The target is a Cellulomonas protein of the polyketide cyclase / dehydrase and lipid transport family. Its binding site lies mostly on beta strands, with neighboring loops at the edge, and mixes charged, polar and hydrophobic side chains.

Target sequence: MIPRETSASIELPVPVGEAWQALAAAAREDGTGAWHFEHADVVLDPVITPGEAAGGSARWGEVDFRVAVHLVPRGDGGSLVLFTAEASEEPHGVRSTAHASAAHRKARHDLEAMAEAVGRRVTNPTA

Starting minibinder, 63 residues: MDEALREAIEKAKRFARASGIPHYIRILRFEDSSGDIYYVVRAVPRSGYSSPEYYYSRAVEAR

Computed backbone of the complex, before any changes:
């Protein structure tokens, strides 16, 4: 059975506000409001809760995913940046289980790359 | 169930009711590399209703 969700996260030694700035710096907003990351084109909806969360969508392989990023303060004064992706469609007879598995692996890989990109901006914040 | 999670669930329910669109409440559990547990609470529009305006999501640390 293919997992319904996949995720990637990174723990940062900075408060959520600073983590949000790093997230924003790791993304490039285009003229439609979409955010593009180094390793993935993720279409984020208008920011609902700046400094806490954003949601959107992405397509990996031929599978559409609902994507979200959440920033959560940790007890040690740092933060967690959590990316999640949930497939919008279940595999069916026209599309194989192998296609669904590949899409989830690519999604996980890209979410991990996005998390790493945010981490790099925290450890190397120079412009 | 801790207080932060309970509050997040209630906020998701209030959002769903205010939206006028049928939702499912979903709770996802995540464990970070340090072993700390987090919950993501979502109000997800039912099939046939899909709009950013009708989506709620919030992550909270479990204690």
């Amino acid at each position: 059975m293919i997992p319904r969700e996949t995720s990637a996260s990174i723990e940062l030694p900075v408060p959520v506000g600073e983590a949000w700035q790093a997230l924003a710096a790791a993304a490039r907003e285009d003229g439609t409001g979409a955010w593009h990351f180094e390793h993935a084109d993720v279409v984020l909806d208008p920011v609902i809760t700046p400094g806490e969360a954003a949601g959107g969508s992405a397509r990996w392989g031929e599978v559409d995913f609902r994507v979200a990023v959440h920033l959560v303060p940790r007890g040690d004064g740092g933060s967690l940046v959590l990316f999640t992706a949930e497939a919008s469609e279940e595999p069916h007879g026209v599309r194989s289980t192998a296609h669904a598995s590949a899409a989830h692996r690519k999604a996980r890989h890209d979410l991990e790359a996005m998390a790493e990109a945010v981490g790099r901006r925290v450890t190397n914040p120079t412009a | 169930m801790d207080e932060a999670l309970r509050e997040a669930i209630e906020k998701a329910k209030r959002f769903a009711r205010a939206s006028g669109i049928p939702h499912y409440i979903r709770i996802l559990r995540f464990e970070d590399s340090s072993g700390d547990i987090y919950y993501v609470v979502r109000a997800v529009p039912r099939s046939g209703y899909s709009s950013p305006e009708y989506y709620y999501s919030r992550a909270v640390e479990a204690r």

Every structure and every effect on binding described here is computed rather than measured. Mutations are always in the binder, and the template is the best design so far.

Round 1. What does R to T at position 58, in the third strand, do?

Result: The ranking is about the same. R58 forms a salt bridge with target E52, whereas threonine only grazes target H70, so the bridge appears dispensable.

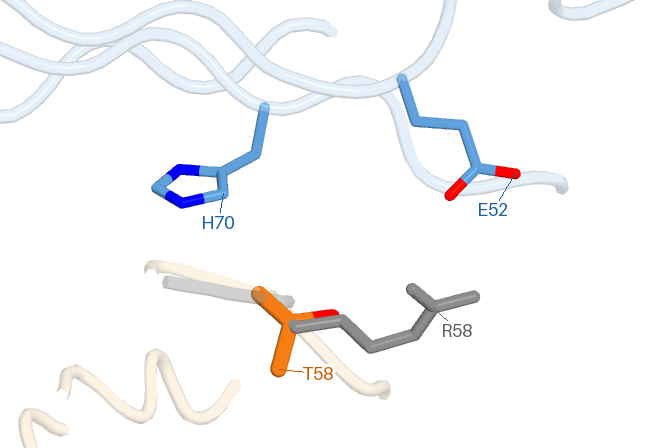
R to T at position 58, with the old side chain gray, the new one orange, and target E52 and H70 blue. Here and below, any dashes link polar atoms that lie close in one sampled model; some don't hold up in repeat predictions, and the text doesn't count them.

Round 2. What follows from R to E at position 26, L to K at 28, S to N at 33 and V to Q at 40?

Result: The design ranks far worse and has no reliable binding pose. In the template, R26 bridges to target E5 and E86, L28 rests on target E5, S33 hydrogen-bonds to target E11, and V40 meets target H70. Reversing the charge at 26 may cause repulsion, but no mutation is isolated.

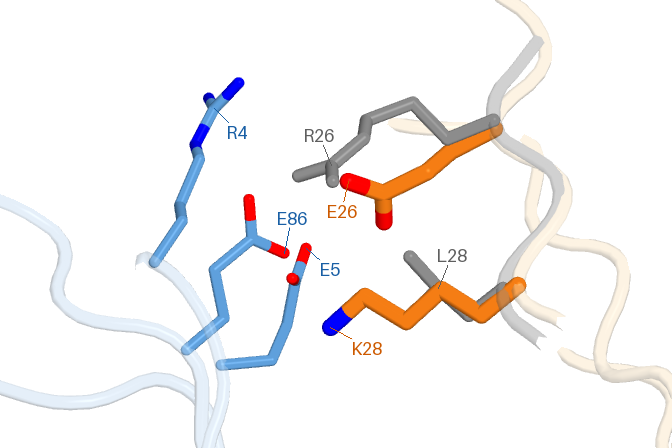
R to E at position 26 and L to K at 28, overlaid on the earlier pose near target R4, E5 and E86.

Round 3. How does A to V at position 59, in the third strand, fare?

Result: It is expected to hurt. Alanine sits against target H70, while the valine variant cannot be placed with confidence. Its branched side chain may fit less easily.

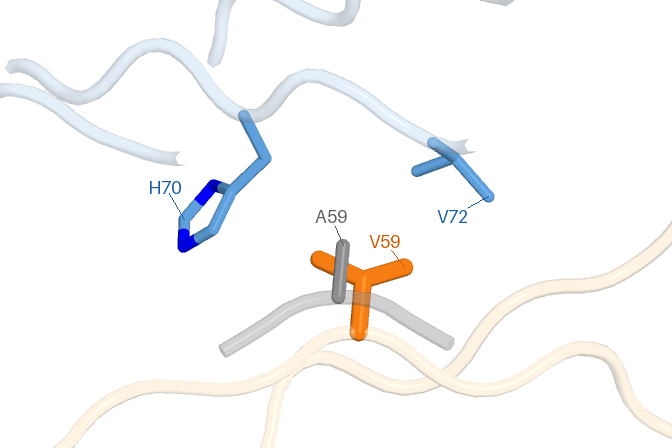
A to V at position 59, with target H70 and V72.

Round 4. What about R to A at position 58?

Result: The design ties with the template. Losing the bridge to target E52 again costs little, although alanine only brushes target H70.

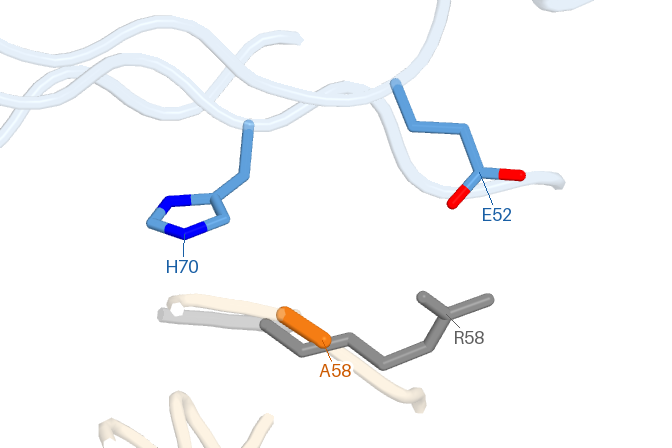
R to A at position 58, with target E52 and H70.

Round 5. What comes of S to F at position 34, Y to W at 55, R to T at 58 and E to K at 61?

Result: The modelled interface improves, and this becomes the template. In the loops, F34 trades hydrogen bonds to target E11 for packing against target E11 and R74, while the larger W55 ring keeps target R66 and reaches target I48 and A68. K61 hydrogen-bonds to the backbone of target R74, which E61 hardly reaches. T58 is neutral alone, and the credit cannot be divided among the others.

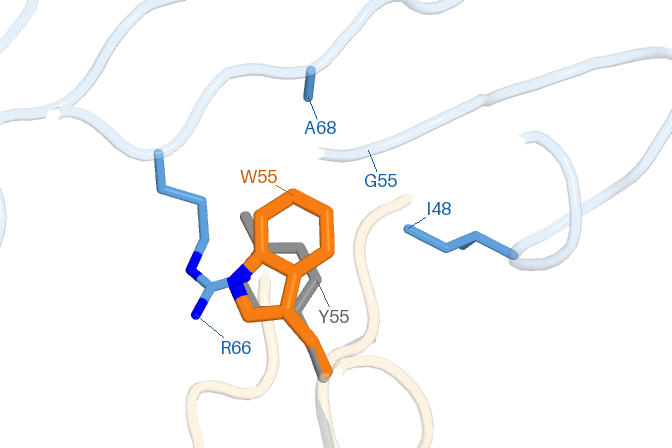
Y to W at position 55, with target I48, R66 and A68.

Round 6. What is the effect of A to Q at position 59?

Result: It underperforms badly in silico. Alanine's contact with target H70 gives way to an uncertain pose, perhaps because a long polar side chain lacks room.

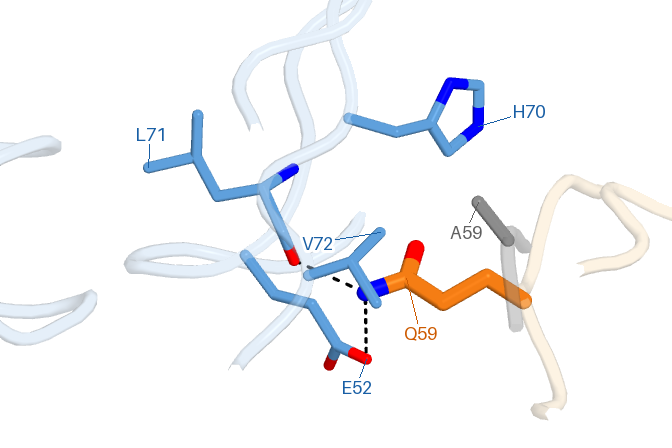
A to Q at position 59, with target E52, H70 and V72.

Round 7. Does G to P at position 48 matter?

Result: The ranking scarcely moves. This loop glycine has no stable target contact, and proline only skims target E89.

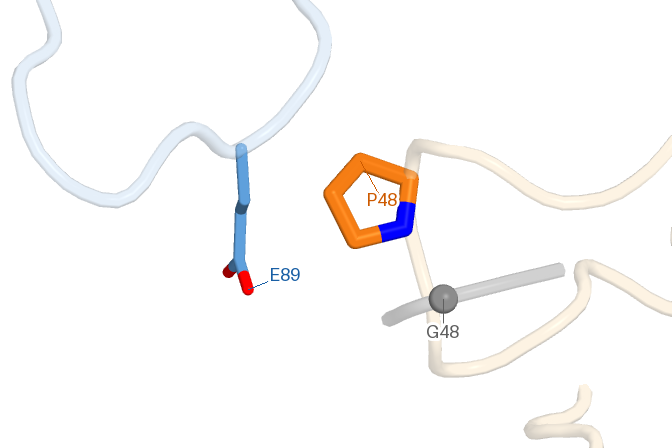
G to P at position 48 near target E89, with the old binder overlaid on the new pose.

Round 8. How does A to N at position 59 compare?

Result: It ranks far worse. Again no dependable pose emerges, suggesting that even a shorter amide suits the spot beside target H70 poorly.

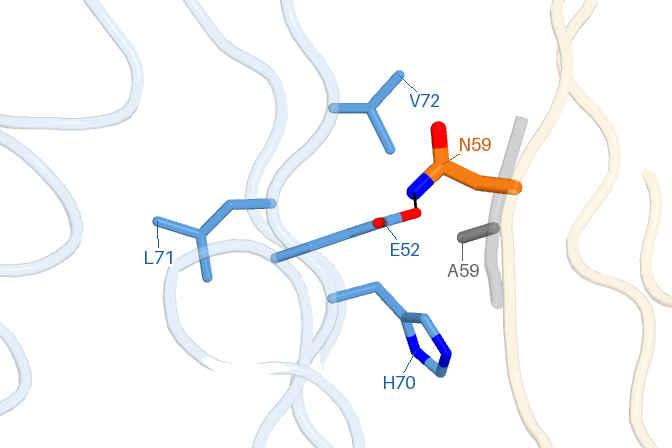
A to N at position 59, with target E52, H70 and V72.

Round 9. What does L to M at position 28, in the first strand, do?

Result: It is expected to make little difference. Both hydrophobic side chains lie against target E5.

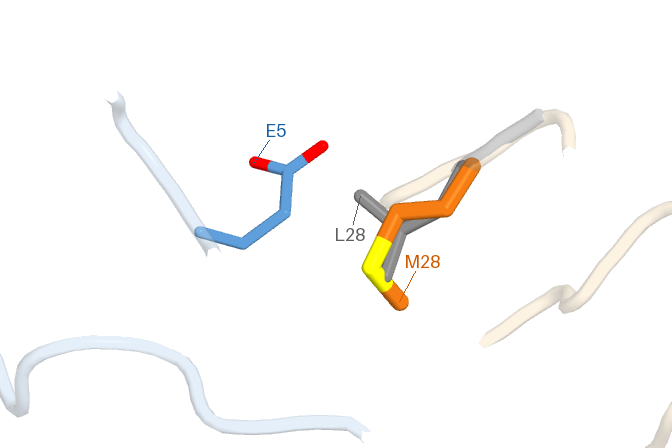
L to M at position 28, with target E5.

Round 10. What happens with R to Y at position 42, in the second strand?

Result: The modelled interface deteriorates. Tyrosine keeps the hydrogen bond to target T84 but, being uncharged, loses the salt bridge to target E86. Binder K61 also lets go of target R74, and either loss may contribute.

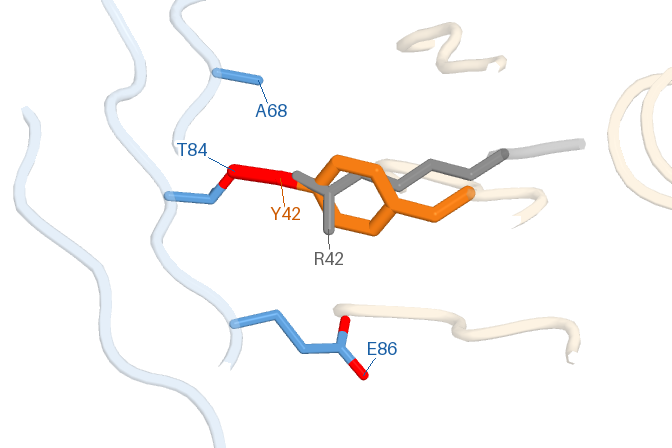
R to Y at position 42, with target A68, T84 and E86.

Round 11. What about F to D at position 34?

Result: It outperforms the template in silico and replaces it. Packing on target E11 and R74 gives way to a salt bridge with target R74, a plausible gain despite the like charge of target D76 nearby. The pose also shifts: binder Y24 gains hydrogen bonds to target R4 and E86, while binder D36, Y38 and K61 lose polar links to target R74.

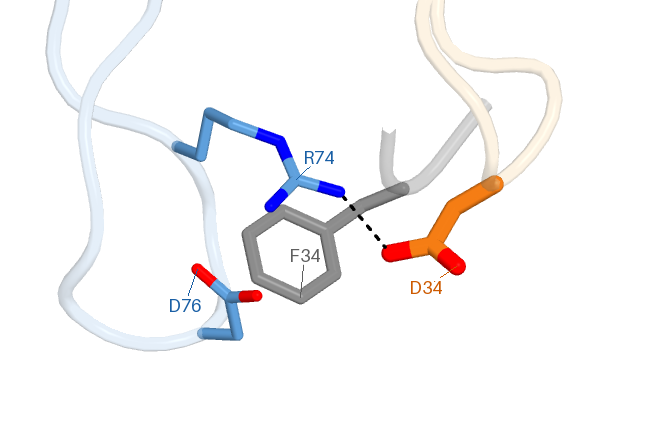
F to D at position 34 near target R74 and D76, with the old binder overlaid on the new pose.

Round 12. How do Y to D at position 24, D to Q at 32, V to H at 44 and S to Y at 57 fare together?

Result: They are expected to hurt greatly. D24 loses tyrosine's hydrogen bonds to target R4 and E86, and Q32 exchanges a salt bridge with target R74 for a hydrogen bond to target S9. H44 bonds to target R66 instead of resting on target E86, and Y57 replaces a hydrogen bond to target H70 with packing. The pose shifts, and no single cause can be assigned.

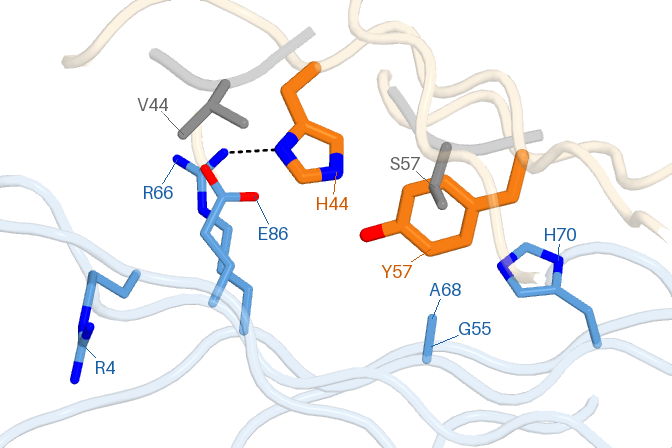
S to Y at position 57 and V to H at 44, with target R66, A68, H70 and E86.

Round 13. What does S to N at position 33, in a loop, do?

Result: The design ranks worse. The backbone hydrogen bond to target E11 survives, but the side-chain bond disappears. The pose shifts and binder Y24 loses its bond to target E86, so the cost may extend beyond the loop.

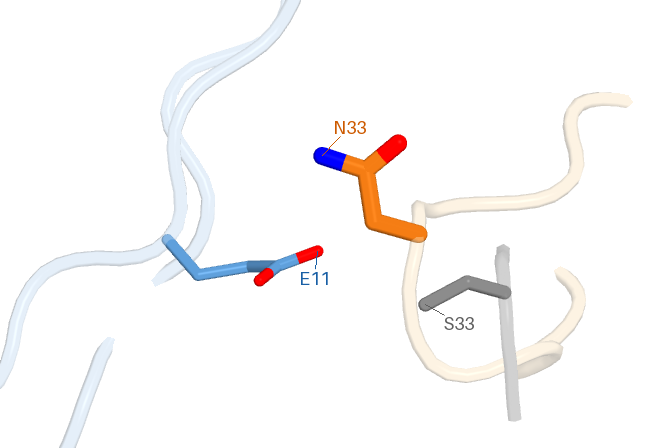
S to N at position 33 near target E11, with the old binder overlaid on the new pose.

Round 14. What is the effect of T to I at position 58?

Result: It is expected to help and joins the template. Both residues only graze target H70, so local contacts do not explain the gain. Elsewhere, Y24 gains packing on target E86 and F30 on target T84, while R42 swaps its bridge with target E86 for a hydrogen bond to the backbone of target R66.

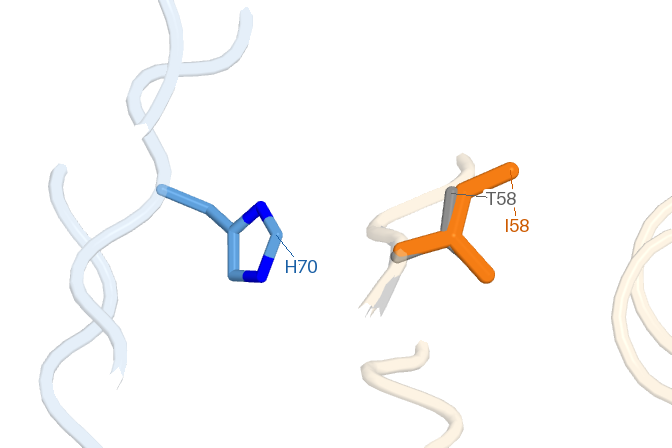
T to I at position 58, with target H70.

Round 15. What follows from D to E at position 34, R to Q at 42, S to D at 47 and A to V at 59?

Result: The modelled interface deteriorates sharply. E34 keeps the bridge to target R74, but Q42 loses the hydrogen bonds to target R66 and T84, and D47 leaves target E89. V59 touches both target H70 and V72 here, though it ranks worse alone in round 3. Several mutations may share the blame.

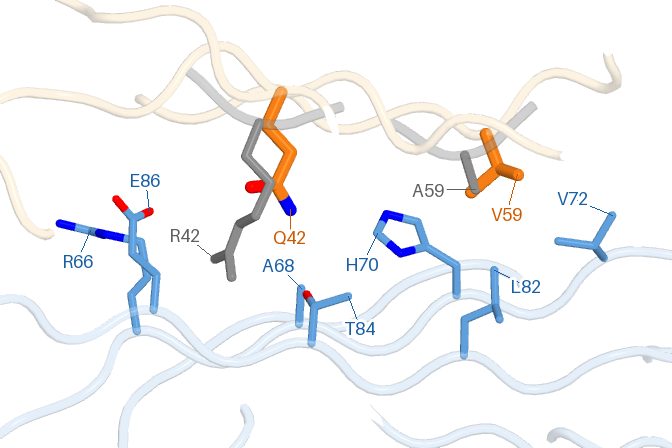
R to Q at position 42 and A to V at 59, with target R66, H70, V72 and T84.

Round 16. What comes of Y to W at position 38, R to E at 42, V to Q at 44 and P to Y at 52?

Result: The design ranks far worse, and its pose is unresolved. In the template, Y38 covers target V72 and L80, V44 meets target E86, and R42 and P52 contact target R66. Added bulk or an acid near target E86 could be responsible.

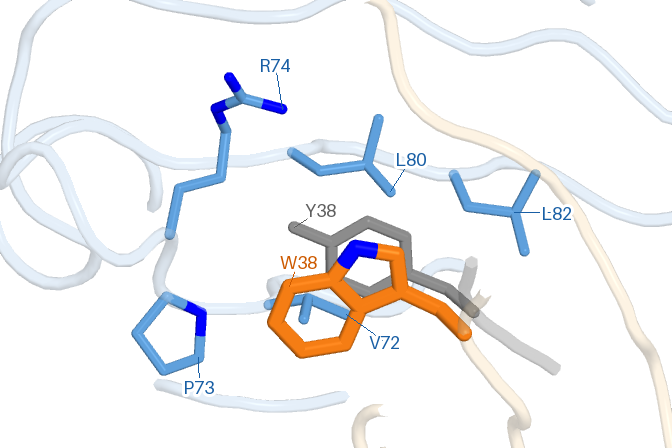
Y to W at position 38, with target V72, R74 and L80.

Round 17. How does S to N at position 33 fare on the current template?

Result: It underperforms by a wide margin in silico. Asparagine keeps both kinds of hydrogen bond to target E11 this time, yet Y24 loses its bonds to target R4 and E86, and D34 approaches the like-charged target E11. These indirect changes may explain the drop.

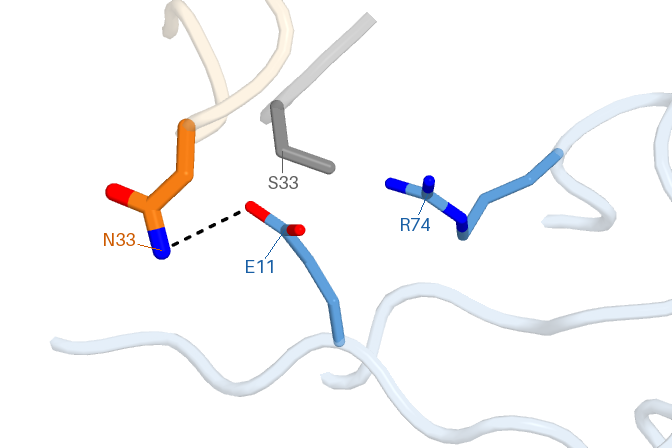
S to N at position 33, with target E11 and R74.

Round 18. What happens with Y to V at position 24, L to F at 28, F to S at 30 and R to H at 46?

Result: The set is expected to hurt severely. V24 and H46 lack steady contacts, giving up the bonds to target R4 and E86 and the bridge to target E89. F28 retains leucine's partners, but small S30 touches only target L82, where phenylalanine also spans target S7, S9 and T84. The pose shifts, and the effects cannot be separated.

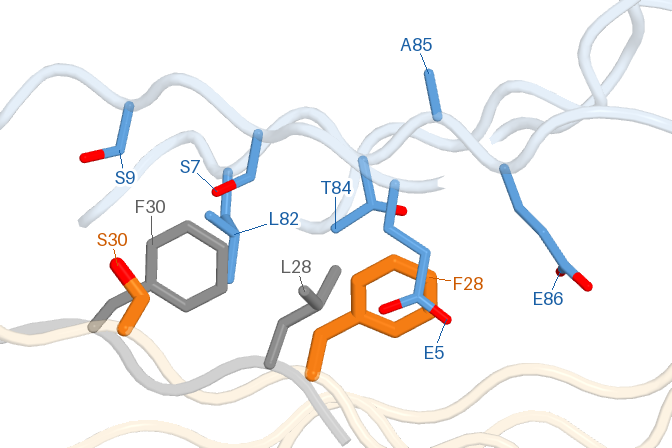
F to S at position 30 and L to F at 28, with target E5, S7, S9, L82 and T84.

The best design is the round 14 template, which ranks far better than the start. It carries S to D at position 34, Y to W at 55, R to I at 58 and E to K at 61.

Final sequence: MDEALREAIEKAKRFARASGIPHYIRILRFEDSDGDIYYVVRAVPRSGYSSPEYWYSIAVKAR

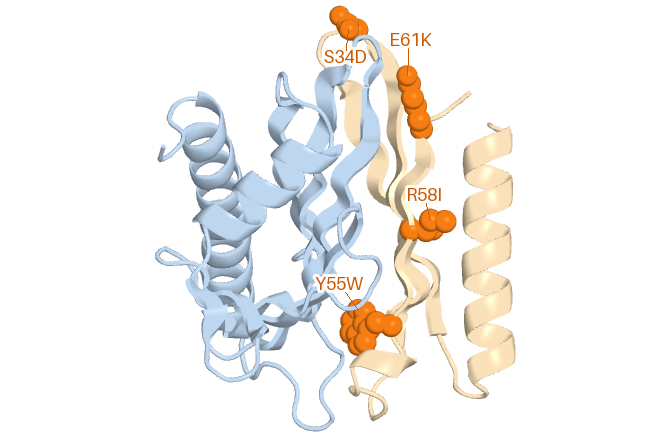
The final complex, with the target pale blue, the binder pale orange and side chains that differ from the start as orange spheres.

The predictions favor a binder that lays hydrophobic side chains across the target's strands: F30 over target L82 and T84, Y38 over target V72 and L80, V40 by target H70, and leucine or methionine at 28. Polar partners surround them, with Y24 bonding to target R4 and E86, R26 to target E5 and E86, R42 to target R66 and T84, S33 to target E11, and acids at 32 and 34 to target R74. Single mutations best support serine at 33, aspartate at 34, arginine at 42, isoleucine at 58 and small alanine at 59. The case for W55, K61 and the other aromatic residues rests on contacts and combined mutations. The predictions disfavor larger side chains at 59, asparagine at 33 and tyrosine at 42 and, less certainly, acids facing target E5 and E86 or removal of the rings at 24 and 30.